Substitutions in a nanobody against a bacterial DUF1653 domain

A surface that mixes aromatic rings with charges of both signs poses a problem for a binder: it must cover the rings without burying a charge that has no partner. Such a site, on a bacterial DUF1653 domain-containing protein, was the target of the nanobody described here. All structures were computed, and each effect reflects a prediction model's rating of the interface rather than a measurement.

Target: MKIGKYQHYKGKTYEVIGIAQHSETLEELVVYRAPYKSVEFGENVLWVRPLKMFGESIKIDGKDVPRFKYIGRG

Starting nanobody: QVQLQESGGGLVQAGGSLRLSCAASGSTISGKLAGWYRQAPGKQREFVAISGDVRANYAGSVKGRFTISRDNAKNTVYLQMNSLEPEDTAVYYCNVKGDGDDYWGQGTQVTVSA

Predicted complex (target, then binder):
């Protein structure tokens, strides 16, 4: 998995920082930063998502598109 | 797709309590963020509370007075509203977040009289 900028299929951009392991389950988790503010969660929030779910494709208008698309280094 | 139906709104005196319910169908809320927003006449919709499976976040104006909870077996999200103030008057909307999408209910009216 490449480190750098990814675009969510809804259009927002995130920065993938690395892959972590859950200390109790060993599940691999992508660590990514949201470079924006929300009233629900604050600003510049670090998110985690299971590696499997981060790398999935989803169906949009009958086409398979990646949930997160690598768009380069920041 | 997720469909949401709110209930439990009504008229209550200041200092009173109400409990809102949001029944979800079409998909499970387990593993998803679910929450409550509200909109007063002439104002923008504002965040009230949001819950994952483990913990919740609250808007500062309701923290300590409102409690979000969920029952994943009933596919339902709740908002317990205590110490209600006239400023809490609004239409309250249930929200479930899934895979970058937002699903919304039709809303339930809460009116708090002085």
């Amino acid at each position: 998995m490449k480190i750098g900028k990814y675009q969510h299929y809804k259009g927002k951009t995130y920065e993938v920082i690395g892959i972590a392991q859950h200390s109790e389950t060993l599940e691999e988790l992508v660590v990514y930063r949201a470079p924006y503010k929300s009233v629900e969660f604050g600003e510049n929030v670090l998110w985690v998502r299971p590696l499997k779910m981060f790398g999935e494709s989803i169906k949009i208008d009958g086409k398979d598109v990646p949930r997160f698309k690598y768009i380069g280094r920041g | 797709q997720v469909q949401l139906q709110e209930s439990g709104g009504g008229l209550v005196q200041a200092g009173g309590s109400l409990r809102l319910s949001c029944a979800a169908s079409g998909s499970t809320i387990s593993g998803k963020l679910a929450g409550w927003y509200r909109q007063a006449p002439g104002k923008q919709r504002e965040f009230v509370a949001i819950s994952g499976d483990v913990r919740a976040n609250y808007a500062g104006s309701v923290k300590g007075r409102f409690t979000i909870s969920r029952d994943n077996a009933k596919n339902t999200v709740y908002l317990q509203m205590n110490s209600l103030e006239p400023e809490d008057t609004a239409v309250y909307y249930c929200n479930v977040k899934g895979d970058g999408d937002d699903y919304w209910g039709q809303g339930t009216q809460v009116t708090v009289s002085a």

Residues are numbered sequentially along each chain, not by an antibody scheme. At the start, the nanobody's L33, Y37, F47, I50 and N57 gathered around the target loop V39–F41. In its CDR3 loop, D99 and D101 formed salt bridges with target R67 and K10, respectively. Each mutant was made from, and compared with, the best design so far, called the template.

Mutant 1. L33F, K97R and D99E together ranked about level with the template, which was kept. The larger F33 in CDR1 reached target W47 as well as F41, and R97 turned a marginal contact with target E40 into a salt bridge. E99 still paired with target R67 but lost the packing and backbone hydrogen bond to Y9. Gains and losses may have cancelled.

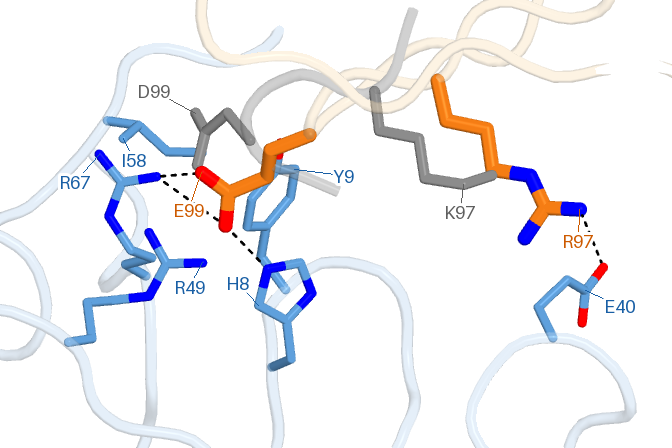
D99E and K97R near target Y9, E40 and R67, with old side chains in gray, new ones in orange and target residues in blue. Here and below, any dashes link polar atoms that lie close in one sampled model; only those that persist from model to model count as bonds in the text.

Mutant 2. With V54T, G98D and G100D, the nanobody was expected to be a stronger binder, and it became the template. G100 had only grazed target H8 and K10. D100 formed salt bridges with target R49 and R67, packed against and hydrogen-bonded to H8, and made a backbone hydrogen bond to K10, although the nanobody's D99 lost its bond to Y9. Positions 54 and 98 made no lasting contact, so placing a carboxylate among the arginines was the likeliest source of the gain.

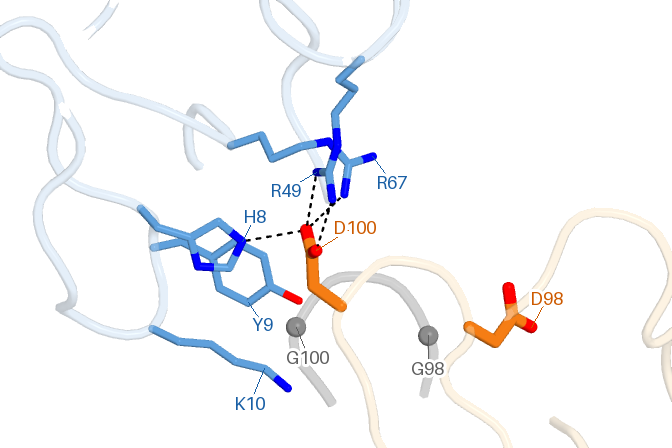
G100D and G98D with target H8, K10, R49 and R67.

Mutant 3. The combination L33P, T54V, D98R and D100G ranked far worse and gave no reliable binding pose. Glycine removed the carboxylate that had paired with target R49 and R67. Proline, replacing the leucine against target F41, could also have distorted CDR1.

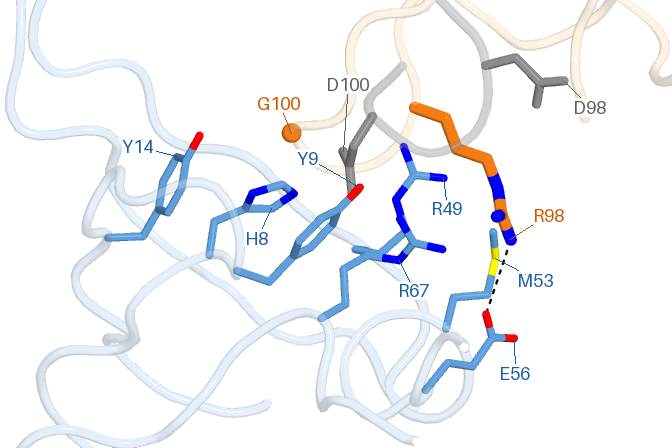
D100G and D98R with target H8, R49, E56 and R67.

Mutant 4. I50N, N57L and D100L were predicted to make a much weaker binder, whose position on the target was uncertain. Each reversed the character of a contact. A polar group replaced the isoleucine against target F41, while leucines replaced the side chains that had bonded to the target's E40 backbone and arginines.

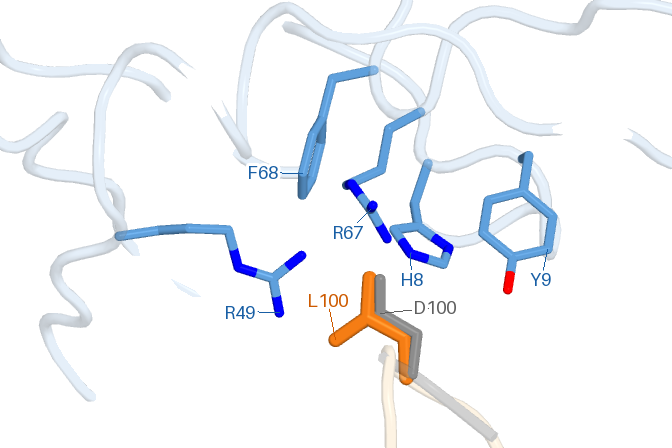
D100L laid onto the earlier design's pose, with target H8, R49 and R67.

Mutant 5. N57R, D99A, D100S and D101N also ranked far worse, with no dependable pose. Three neighboring acids vanished from CDR3, along with their capacity to form salt bridges with target K10, R49 and R67. Any relief from removing D99, which had sat near the like-charged target E56, was apparently outweighed.

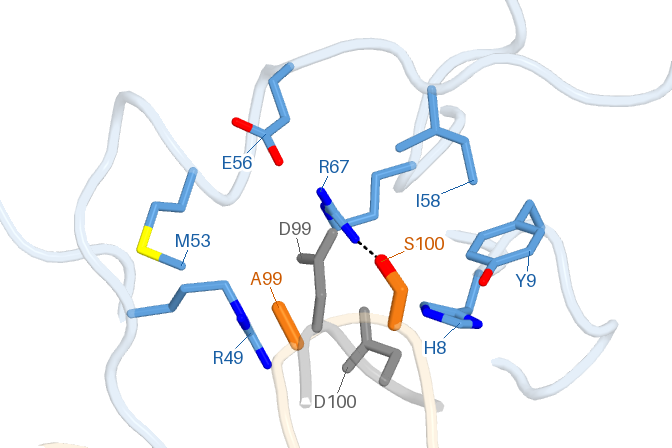
D100S and D99A with target R49, E56 and R67.

Mutant 6. The mutant carrying A34V, T54G, D98I and D100G ranked worse and could not be placed with confidence. Of the four original residues, only D100 had steadily touched the target. Its loss was the simplest explanation, though indirect effects of the others remained possible.

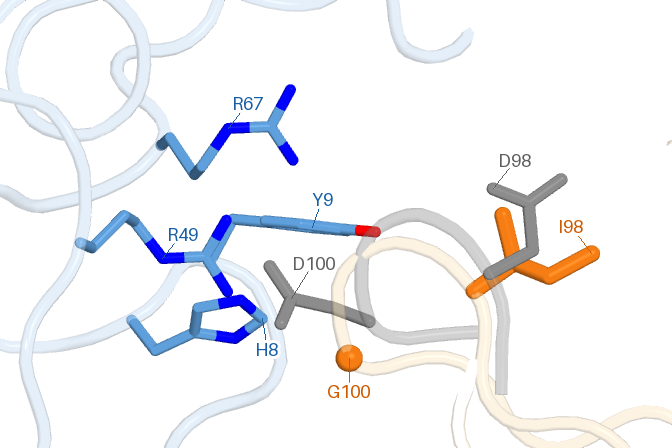
D100G and D98I with target H8, Y9, R49 and R67.

Mutant 7. D98W alone ranked better and was carried into the template. Neither the aspartate nor the tryptophan made steady contact with the target, so the contacts did not explain the gain. A change in the preferred shape of CDR3 was one possibility.

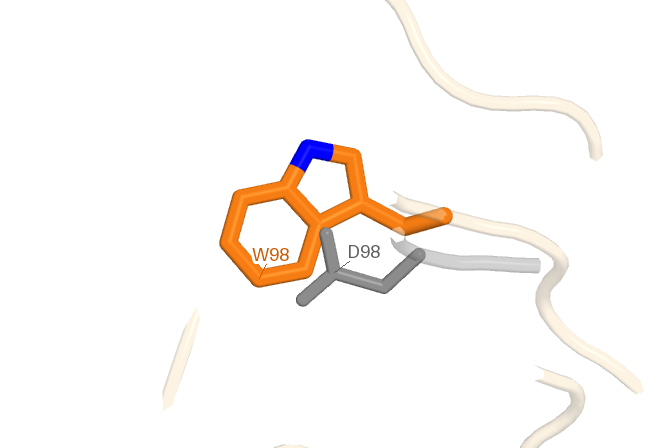
D98W, with no target residue close enough to be drawn.

Mutant 8. I50Y, N57G and D100T gave a design expected to bind much more weakly, and no trustworthy pose emerged. Threonine could offer hydrogen bonds but no charge to the target's arginines. In CDR2, glycine removed the amide that had held the backbone of target E40, and tyrosine added bulk beside F41.

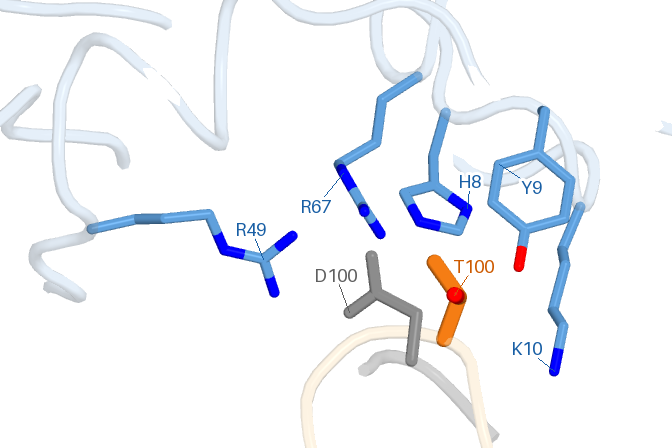
D100T laid onto the earlier design's pose, with target H8, K10, R49 and R67.

Mutant 9. L33M, D99N and D100V ranked far below the template, again without a settled pose. Methionine preserved the nonpolar character of the residue against target F41. The damage more probably came from neutralizing both acids that had paired with target R67.

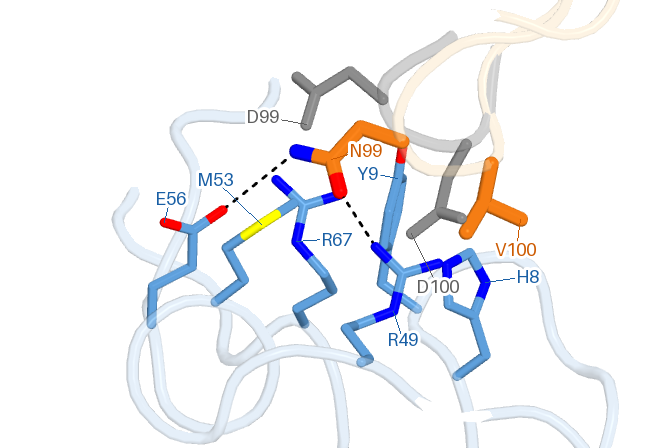
D100V and D99N with target H8, R49 and R67.

Mutant 10. A much weaker binder was predicted for L33M, D99E, D100Y and D101N. A longer acid remained at position 99, but the aspartates that had paired with target R49 and K10 were gone. Without a credible pose, the new side chains could not be judged individually.

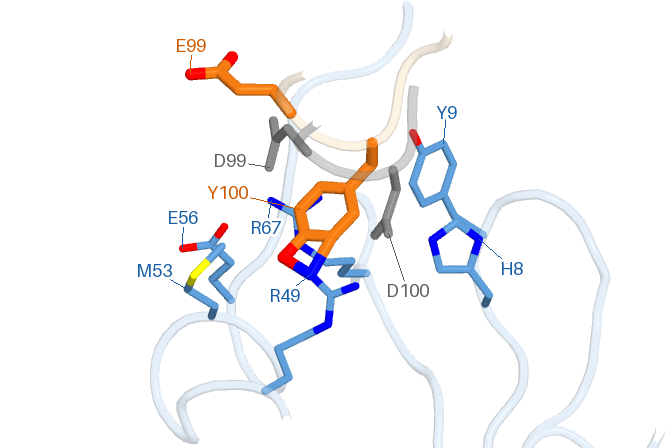
D100Y and D99E with target H8, R49, E56 and R67.

Mutant 11. D100Y by itself ranked far worse. The ring packed against target H8, Y14, Y32, R49 and F68 and hydrogen-bonded to Y32, while the nanobody's D99 gained hydrogen bonds to H8. However, the salt bridges from position 100 were lost, and no acid took over at target R49. In this setting, broad aromatic packing apparently could not pay for the lost charge pairing.

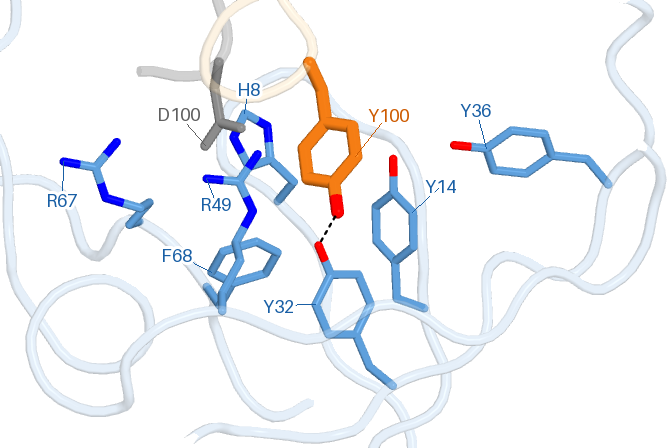
D100Y with target H8, Y14, Y32, R49 and F68.

Mutant 12. I50Y, N57V, D99N and D101Y together ranked far worse. Y50 packed against target E40 and F41, but V57 only brushed them and lost the backbone hydrogen bond. N99 traded a salt bridge with target R67 for hydrogen bonds. Y101 bonded to the backbone of target K59, leaving K10 to the nanobody's D102. Retaining D100 was therefore not sufficient.

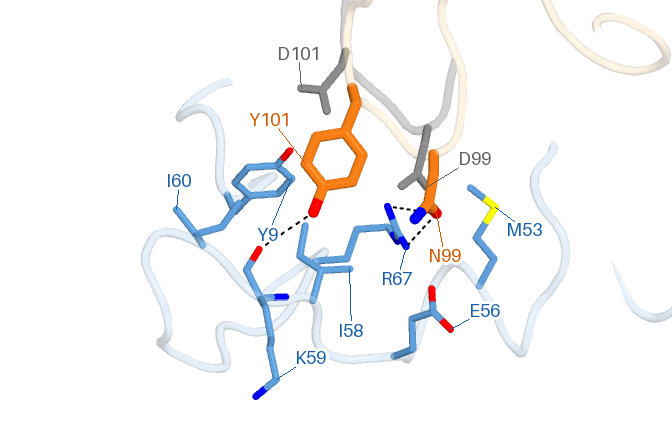
D99N and D101Y with target Y9, K59 and R67.

Mutant 13. With I50T, N57W, D99N and D100R, the nanobody was expected to be a far weaker binder, and its pose was unresolved. R100 put a positive charge where an acid had faced target R49 and R67, making repulsion plausible. The CDR2 residues that had met target E40 and F41 were replaced as well.

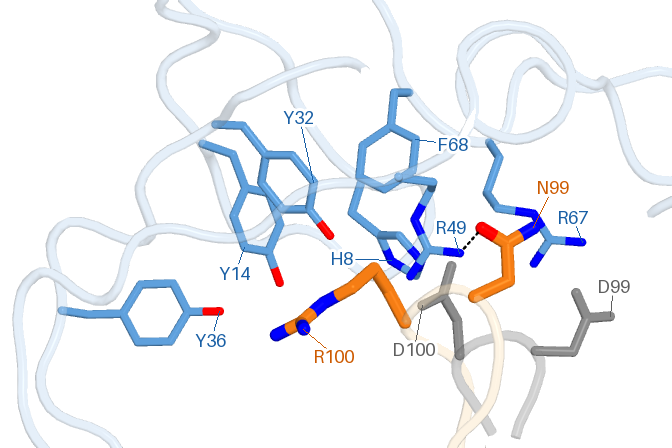
D100R and D99N with target H8, R49 and R67.

Mutant 14. L33Y, D99S, D100G and D101L ranked much worse and yielded no convincing complex. As in mutant 5, positions 99 to 101 lost all their negative charge, which probably left them ill suited to the target's basic residues.

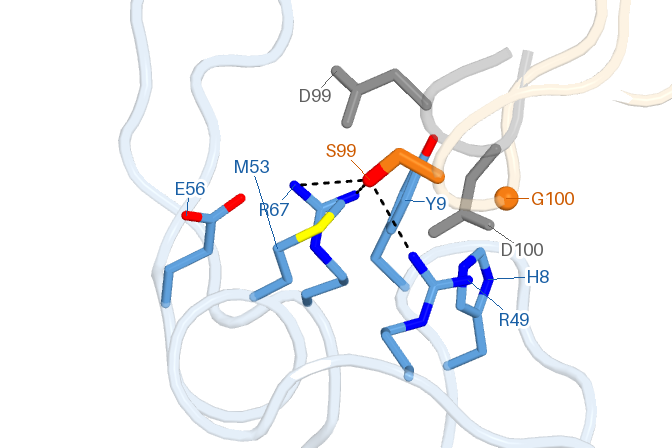
D100G and D99S with target H8, R49 and R67.

Mutant 15. L33F, K97R, D100Y and D101Q ranked better, and all four entered the template. As in mutant 1, F33 added packing against target W47, and R97 paired with target E40. Y100 packed against target H8 and Y14 and hydrogen-bonded to Y32, while Q101 exchanged the salt bridge with target K10 for a hydrogen bond. The nanobody's W98 now touched target M53, and its D99, no longer close to E56, paired with both R49 and R67. This transfer of the acid's role may explain why tyrosine was accommodated here but not in mutant 11, although no single substitution could be credited.

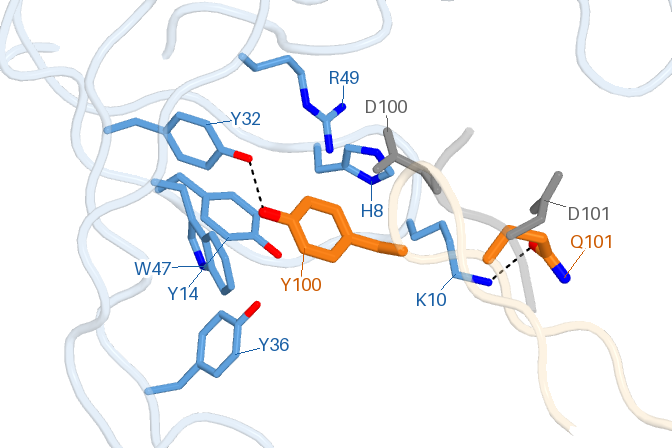
D100Y and D101Q with target H8, K10, Y14 and Y32.

Mutant 16. I50L, D99S and Y100F were expected to weaken binding greatly, and the pose became uncertain. The changes looked modest, but serine removed the charge facing target R49 and R67, and phenylalanine lacked the hydroxyl that had bonded to target Y32. Leucine also altered the shape presented to target E40 and F41.

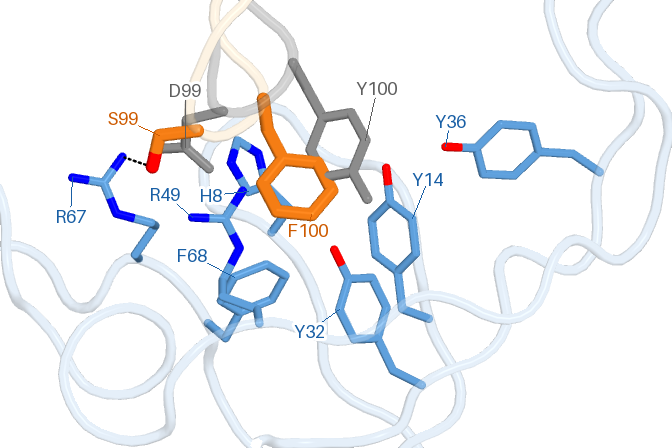
Y100F and D99S with target H8, Y32, R49 and R67.

Mutant 17. N57R, D99L and Q101D ranked far worse. R57 packed against target F41 but gave up the hydrogen bond to the E40 backbone. L99 kept a backbone bond to target H8 and packed against R49, R67 and F68, without balancing the arginines' charge. D101 formed salt bridges with target K10 and R67 but not R49, whose lack of a partner again offered a plausible explanation.

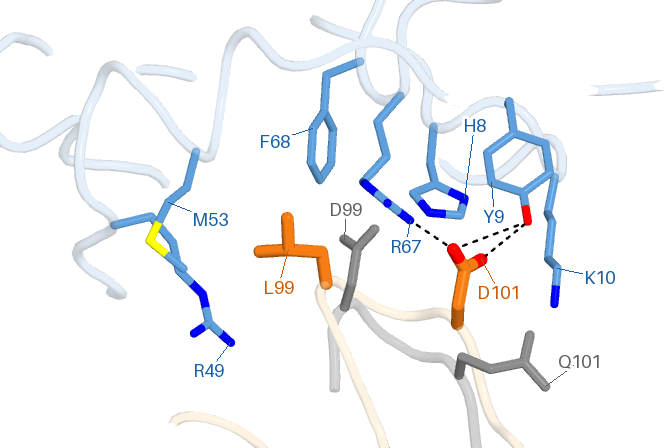
D99L and Q101D with target H8, K10, R49 and R67.

Mutant 15 was the best design overall. It ranked far better than the starting nanobody, had a confidently predicted interface, and carried L33F, V54T, K97R, G98W, G100Y and D101Q.

Final nanobody: QVQLQESGGGLVQAGGSLRLSCAASGSTISGKFAGWYRQAPGKQREFVAISGDTRANYAGSVKGRFTISRDNAKNTVYLQMNSLEPEDTAVYYCNVRWDYQDYWGQGTQVTVSA

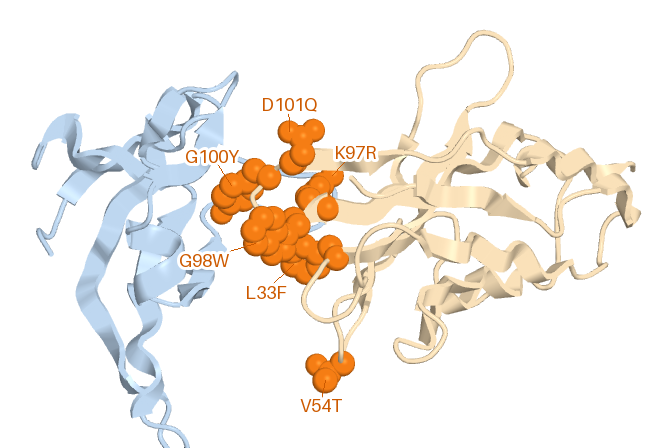
The final complex, with the target in pale blue, the nanobody in pale orange and side chains that differ from the start as orange spheres.

The predictions favored, above all, a CDR3 aspartate paired with target R49 and R67 and hydrogen-bonded to H8. Either nanobody position 100 or 99 could supply it. With D99 in that role, the best design placed Y100 against target Y14 and Y32, W98 against M53, and a polar Q101 at K10. Around the target's V39–F41 loop, the favored arrangement used the nanobody's F33, F47 and I50 for nonpolar packing, Y37 and R97 as partners for E40, and N57 to hold the E40 backbone. Every mutant that replaced I50 or N57 ranked far worse, though always with other substitutions present. The clearest thing to avoid was removing the acid at the target's arginines without another taking its place, even in exchange for extensive packing.